# Mutations in a nanobody directed at a YCII-related protein

The target was a YCII-related domain-containing protein from Devosia sp.

Target sequence: MRWIAIFTNKVNTQKLREAHLQAHLEYFSAQTKITLAGSTTPHGSSASNGGVWVIKDASYEEALKICEDDPFFIAGLRQRIDLFEYKVAPKFENAV

Starting nanobody, numbered sequentially along the chain: EVQLVESGGGLVQAGGSLRLSCVASGITLSGRMMAWYRQPPGNERDWVATIKNGRTYYADSVKGRFTVSRDNAKNTLYLQMNSLEPEDTATYYCWDIRGNIWGQGTLVTVSS

Computed backbone of the complex, before any changes:
């Protein structure tokens, strides 16, 4: 099963994010089931408000564990994780 | 009306041990995601440890020396600190991550 995880950060957490960024990058780079990872920034802002992962070949429980073992989550950066089953149009299957 | 009250800080020599307590009122700690943070003098708050559903996580700088635990009967979170070093000197805070509630802090001073 493929999942999209949408992360929303707590407000006023840029310093907390900076402190944990290296560990976060190392963590998701080691996760073979994460096929896409990126941060989001609102239009007109210089600060990230969250990010998006795509996770392949996982149960809901396994996908949630991957998200919750993230250093950003463990440090308390995330306000919310939205974890949805994600179906990809055939043209784009190799992109994710 | 939710309160977190840290205690157990004090002066200790390098190599020593302390146990910090965080007593909660207005919430039940069982099952909650809780963390310890510390703020060295003149610096930002640094993550120390997190506990969620019995799983524990530690900053690299404290792994093997610090242990987070919780006593559900006493509604209390603990941080056992062993082999203390001068760089462990800080005000230590507990944090109810999901409720976004911080305690007032307890000062730990580690001298050479």
């Amino acid at each position: 099963m493929r999942w999209i995880a949408i992360f929303t950060n707590k407000v006023n957490t840029q310093k907390l994010r900076e402190a944990h960024l290296q560990a976060h990058l190392e963590y998701f780079s080691a996760q073979t089931k994460i096929t896409l990872a990126g941060s989001t920034t609102p239009h007109g802002s210089s600060a990230s408000n969250g990010g998006v992962w795509v996770i392949k070949d996982a149960s809901y429980e396994e996908a949630l564990k991957i998200c919750e073992d993230d250093p950003f989550f463990i440090a308390g950066l995330r306000q919310r994780i939205d974890l949805f089953e994600y179906k990809v149009a055939p043209k784009f299957e190799n992109a994710v | 009306e939710v309160q977190l009250v840290e205690s157990g800080g004090g002066l200790v020599q390098a190599g020593g041990s302390l146990r910090l307590s965080c007593v909660a009122s207005g919430i039940t700690l069982s099952g909650r995601m809780m963390a310890w943070y510390r703020q060295p003098p003149g610096n930002e708050r640094d993550w120390v440890a997190t506990i969620k559903n019995g799983r524990t996580y530690y900053a690299d700088s404290v792994k093997g020396r610090f242990t987070v635990s919780r006593d559900n009967a006493k509604n209390t979170l603990y941080l056992q600190m062993n082999s203390l070093e001068p760089e462990d000197t800080a005000t230590y805070y507990c944090w109810d991550i999901r409720g976004n509630i911080w305690g007032q802090g307890t000062l730990v001073t580690v001298s050479s």

All structures and binding changes described here were predicted by computation, not observed experimentally.

## 1. N to E at position 100

The starting design served as the parent. Its CDR3 residue N100 had no persistent contact with the target. The E100 variant was predicted to underperform the parent by a wide margin. It could not be placed reliably on the target, a result the contacts did not explain.

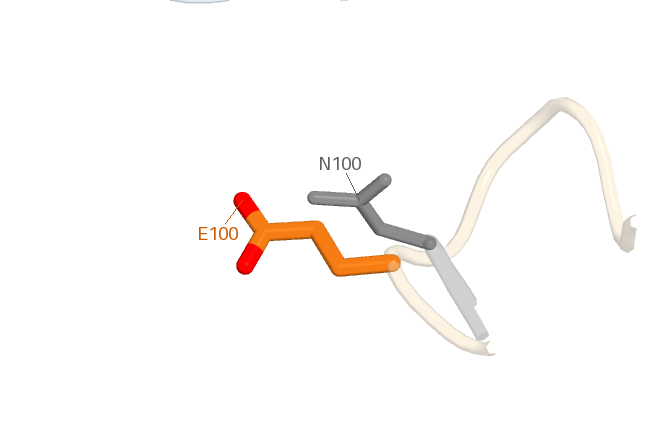
N to E at position 100 on the parent's pose, with the old side chain gray, the new one orange and no target residue (blue in other close-ups) near enough to draw. Here and below, any dashes link polar atoms that lie close in one sampled model; the text counts only contacts that most of the models share.

## 2. T to I at position 28

T28, in CDR1, did not engage the target. Put simply, isoleucine left predicted binding about as tight as before. I28 also stayed clear, so its hydrophobicity presumably found no use. Binder N100 gained contact with target K10, but the parent was retained.

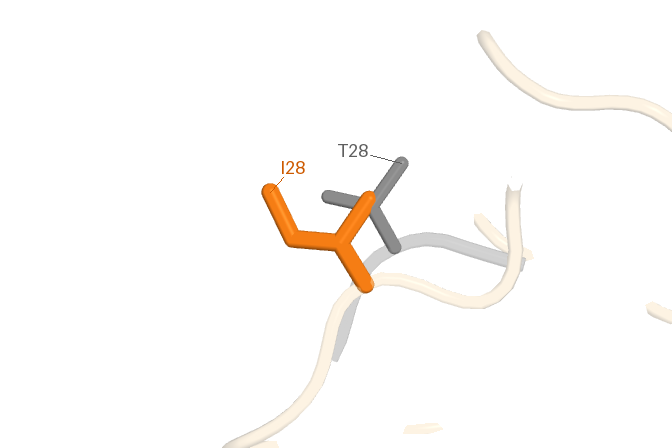
T to I at position 28, with no target residue within drawing range.

## 3. R to M at position 98

R98, in CDR3, lacked a stable target contact. In the computational screen, methionine was predicted to strengthen binding greatly, and this variant became the parent. M98 only grazed target F73, R78 and Q79, while binder I97 gained a backbone hydrogen bond to target K10 and binder N100 settled against that lysine. Removing a positive charge near K10 and R78 may have let the loop approach.

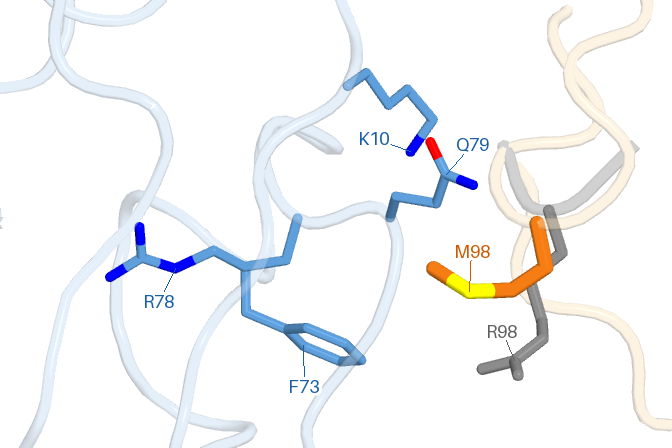
R to M at position 98, with target K10, F73, R78 and Q79.

## 4. N to D at position 100

Binder N100 now rested against target K10. Per the model, aspartate probably did not alter affinity, and the parent was kept. D100 lost the contact, which therefore seemed dispensable. Negative charge alone was thus unlikely to explain step 1, although that parent differed.

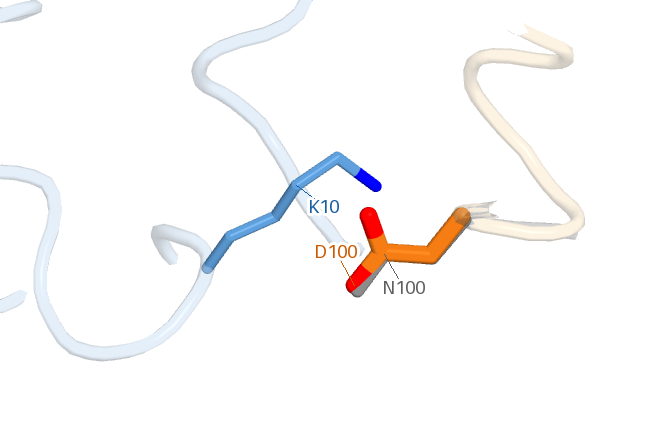
N to D at position 100, with target K10.

## 5. Y to L at position 57 and W to F at position 95

Y57, in CDR2, hydrogen-bonded to target D69 and lay against I74; W95, in CDR3, contacted target K10 and G76. The variant's predicted binding fell far below the parent's. The nanobody adopted a different pose, with L57 on target E18 and A19 and F95 on I74. Losing the hydroxyl, shrinking the ring, or both may have loosened the original fit.

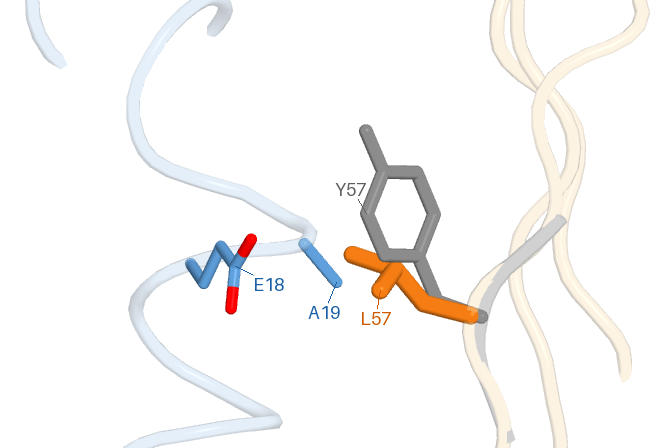
Y to L at position 57 near target E18 and A19, with the parent laid onto the variant's pose.

## 6. T to S at position 50 and Y to G at position 57

T50, in CDR2, touched target I74 and hydrogen-bonded to its backbone, while Y57 bridged target D69 and I74. Together the mutations made the modelled binder hold far less tightly. No dependable pose emerged, perhaps because both removed nonpolar surface from around I74.

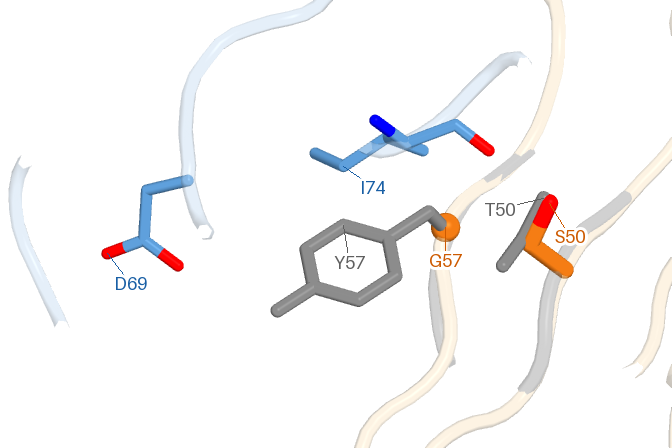
T to S at position 50 and Y to G at position 57 on the parent's pose, with target D69 and I74.

## 7. T to S at position 50 and Y to W at position 57

The same two residues flanking target I74 were mutated. This pair was predicted to weaken binding. S50 kept the backbone hydrogen bond but not the packing, W57 covered I74 without bonding to D69, and binder K52 left target F73. The milder loss than in step 6 suggested that an aromatic ring at 57 helped preserve the pose.

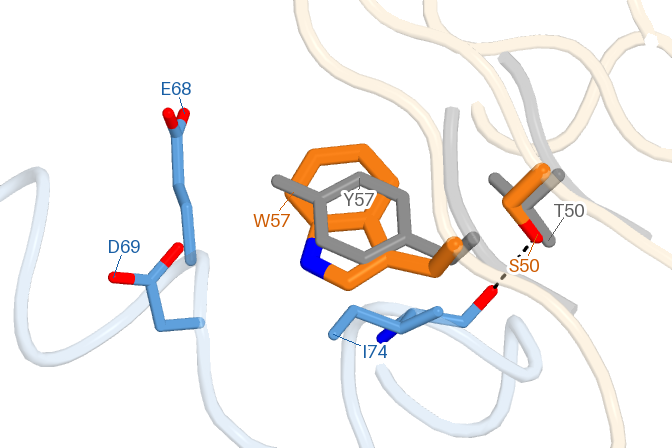
T to S at position 50 and Y to W at position 57, with target E68, D69 and I74.

## 8. M to Y at position 98

Binder M98 lightly brushed target F73, R78 and Q79. According to the model, tyrosine probably lowered affinity. Y98 retained only a marginal contact with F73, and its rigid ring may have fitted this edge less well than flexible methionine.

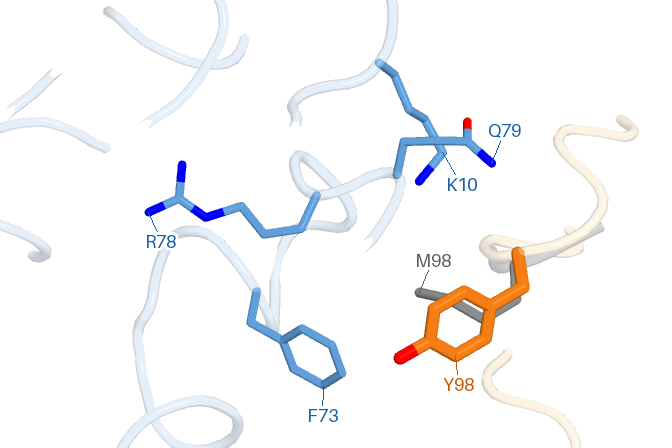
M to Y at position 98, with target K10, F73, R78 and Q79.

## 9. T to A at position 50 and N to S at position 100

Binder T50 bonded to the backbone of target I74, and N100 touched target K10. The variant was predicted to perform far worse than the parent. It had no credible pose. Since the N100 contact had appeared dispensable, the missing hydroxyl at 50 was the likelier cause, though it was not tested alone.

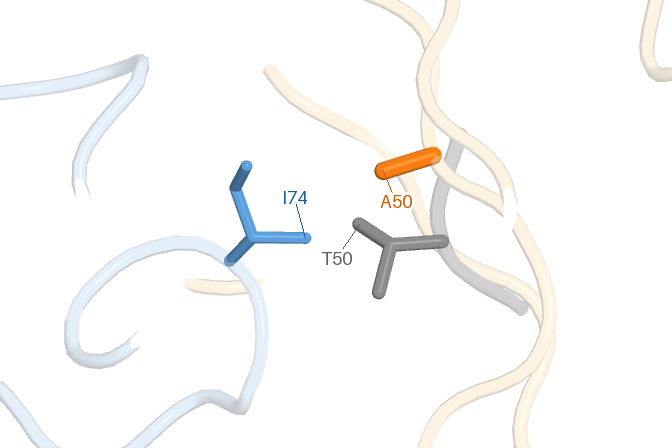
T to A at position 50, with target I74.

## 10. W to Y at position 95 and N to Q at position 100

Both binder residues lay against target K10, with W95 also covering G76. In short, the pair loosened predicted binding severely. The model could not settle on a complex. Tyrosine may have covered the glycine less fully than tryptophan, but Q100 could also have contributed.

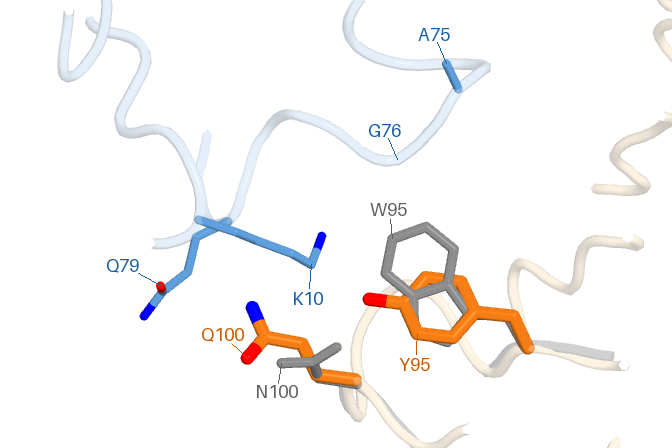
W to Y at position 95 and N to Q at position 100 on the parent's pose, with target K10, A75, G76 and Q79.

## 11. M to V at position 33 and Y to R at position 57

M33, in CDR1, contacted target F73 and I74, and Y57 met target D69 and I74. The screen predicted much weaker binding. No reliable placement was found. Although arginine could in principle pair with D69, losing the ring and shortening residue 33 may have uncovered the hydrophobic patch.

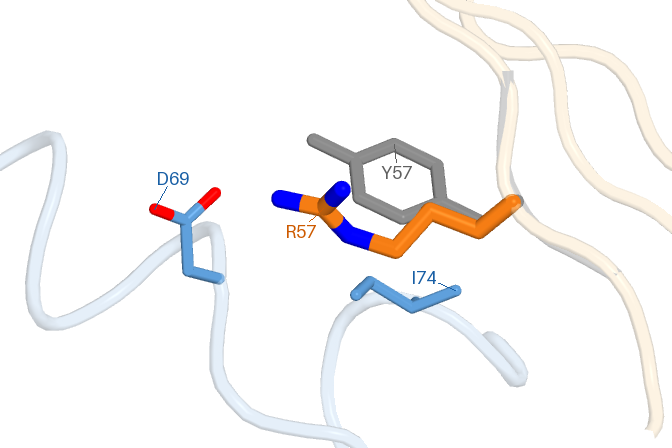
Y to R at position 57 on the parent's pose, with target D69 and I74.

## 12. K to L at position 52 and M to R at position 98

K52, in CDR2, formed a salt bridge with target E68 and touched F73, while M98 skimmed target F73, R78 and Q79. Modelled affinity dropped sharply. The pose became uncertain. Restoring R98 reversed step 3 and probably contributed, leaving the cost of removing the lysine unresolved.

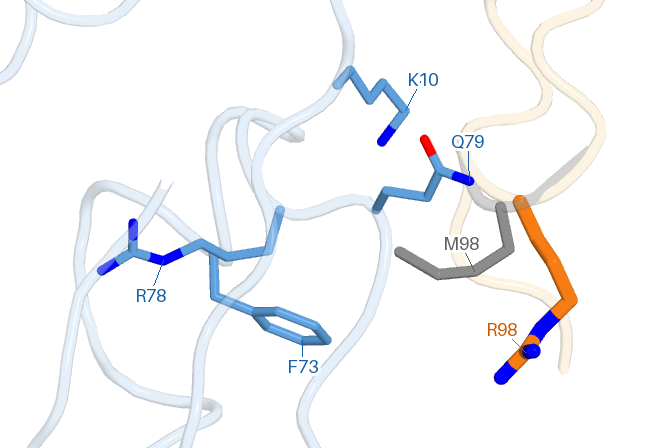
M to R at position 98 on the parent's pose, with target K10, F73, R78 and Q79.

## 13. R to E at position 55 and W to L at position 95

R55, in CDR2, paired with target D69 but lay near the like-charged K65; W95 covered target K10 and G76. This variant greatly underperformed the parent in predicted binding. The pose shifted, leaving E55 unengaged and L95 on target I74. Repulsion from D69, loss of the broad indole ring, or both could have been responsible.

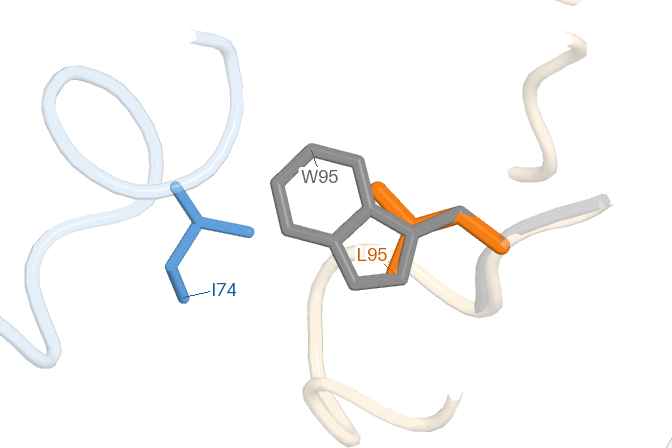
W to L at position 95 near target I74, with the parent laid onto the variant's pose.

## 14. I to L at position 97

I97, in CDR3, sat against target G76 and hydrogen-bonded through its backbone to K10. Leucine made the nanobody stick far less tightly in the prediction. No trustworthy complex resulted. Because the two residues are isomers, side-chain shape probably mattered more than hydrophobicity alone.

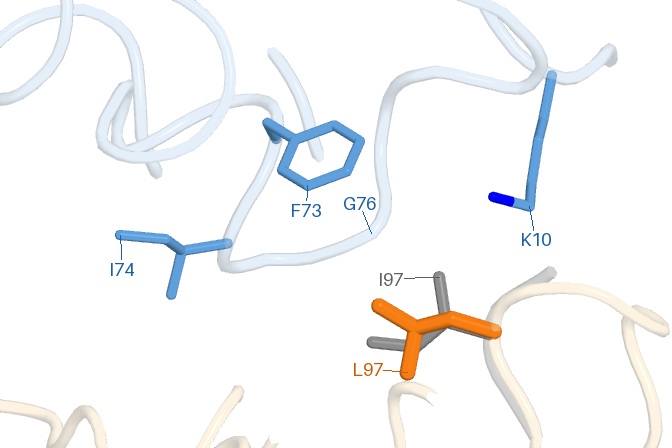
I to L at position 97 on the parent's pose, with target K10, F73, I74 and G76.

## 15. Y to K at position 57 and I to T at position 97

Binder Y57 engaged target D69 and I74, and I97 engaged target K10 and G76. The combination was predicted to weaken binding substantially. Its pose was unresolved. Threonine kept isoleucine's branching but was smaller and polar, and lysine lacked a ring, so packing may have suffered at either site.

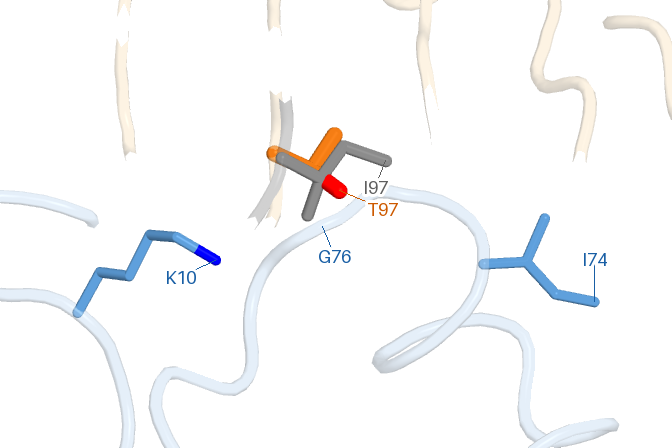
I to T at position 97, with target K10, I74 and G76.

## 16. M to T at position 98

Binder M98 made only glancing contacts with target F73, R78 and Q79. Per the model, threonine probably left affinity unchanged, and the parent was retained. T98 had no lasting contact, suggesting that the gain in step 3 came mainly from removing arginine.

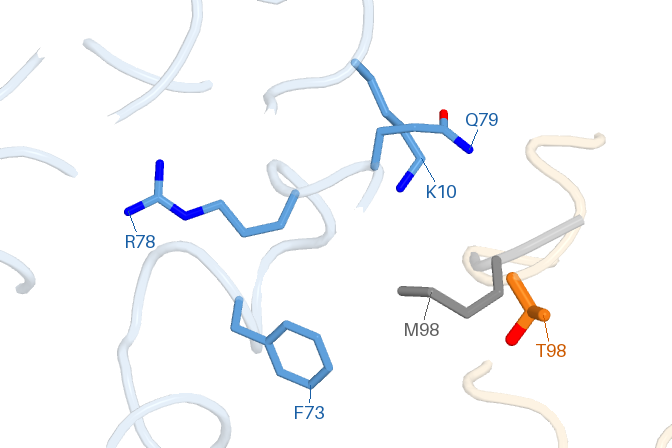
M to T at position 98, with target K10, F73, R78 and Q79.

## 17. T to V at position 50 and I to Y at position 97

Binder T50 hydrogen-bonded to target I74, and I97 fitted against target G76 while bonding to K10. Predicted binding was far poorer than the parent's. The variant could not be positioned with confidence. Valine lacked the bonding hydroxyl and tyrosine may have crowded G76, but their effects were not separated.

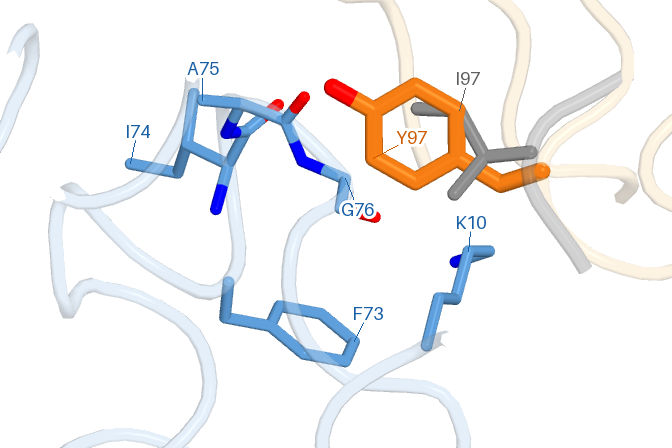
I to Y at position 97 on the parent's pose, with target K10, F73, I74, A75 and G76.

## 18. M to R at position 33 and M to E at position 98

Binder M33 lay against target F73 and I74, with M98 at the fringe of target F73, R78 and Q79. Put simply, the pair tightened predicted binding, and both mutations were kept. R33 still touched F73 and hydrogen-bonded to the backbones of F73 and R78, while E98 grazed target K10 and Q79. Binder K52 gained packing against target E68, and binder N100 left K10. The new bonds, an acid near the basic K10, or both may have helped.

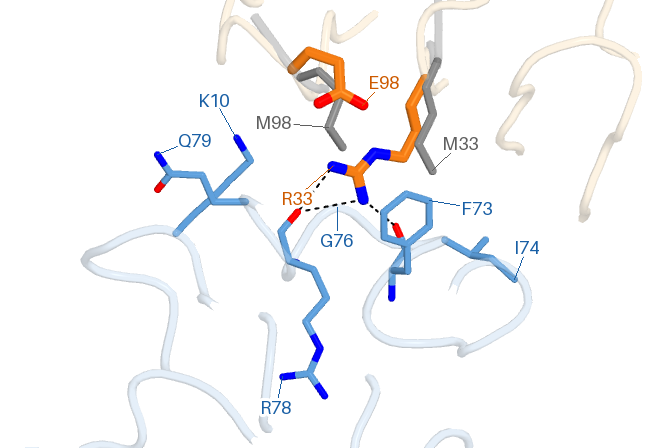
M to R at position 33 and M to E at position 98, with target K10, F73, I74, G76, R78 and Q79.

## Final design and target preferences

The best design came from step 18 and differed from the start by R33 and E98. It had a confidently modelled interface and far better predicted binding than the starting nanobody.

Final sequence: EVQLVESGGGLVQAGGSLRLSCVASGITLSGRRMAWYRQPPGNERDWVATIKNGRTYYADSVKGRFTVSRDNAKNTLYLQMNSLEPEDTATYYCWDIEGNIWGQGTLVTVSS

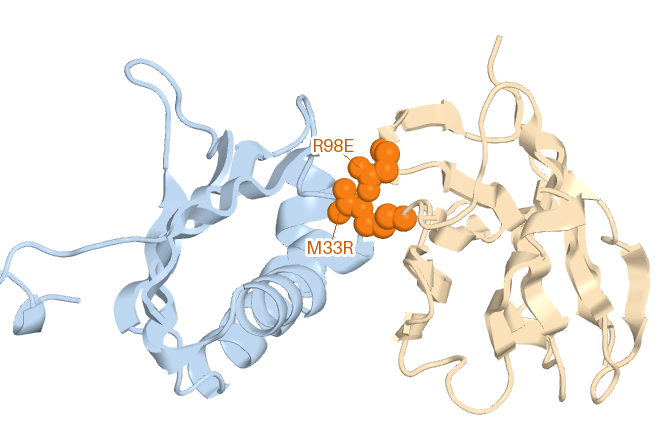
The final complex, with the target pale blue, the binder pale orange and side chains differing from the start as orange spheres.

The predictions favored enclosing the target's helical F73 and I74 while bonding to the exposed backbone there. Binder T50 supplied a hydroxyl and a methyl group, Y57 a ring and a hydrogen bond to target D69, and R33 a long hydrogen-bond donor. At the target's K10 and G76 loop residues, they favored a broad tryptophan at binder position 95 and specifically isoleucine at 97.

Basic binder residues K52 and R55 faced the target's acidic E68 and D69, with R55 bridging both in the final model. The unmutated framework also made contacts: Y37 with target L16 and the A75 backbone, W47 with H20 and I74, and E44 with K15 through a salt bridge.

Near the target's basic K10 and R78, the predictions favored methionine, threonine or, alongside R33, glutamate at binder position 98. They disfavored arginine or tyrosine there, leucine at 97 and glutamate at 100 in the starting design. Every variant that replaced T50, Y57 or W95 also fared worse, although those positions were only mutated in pairs.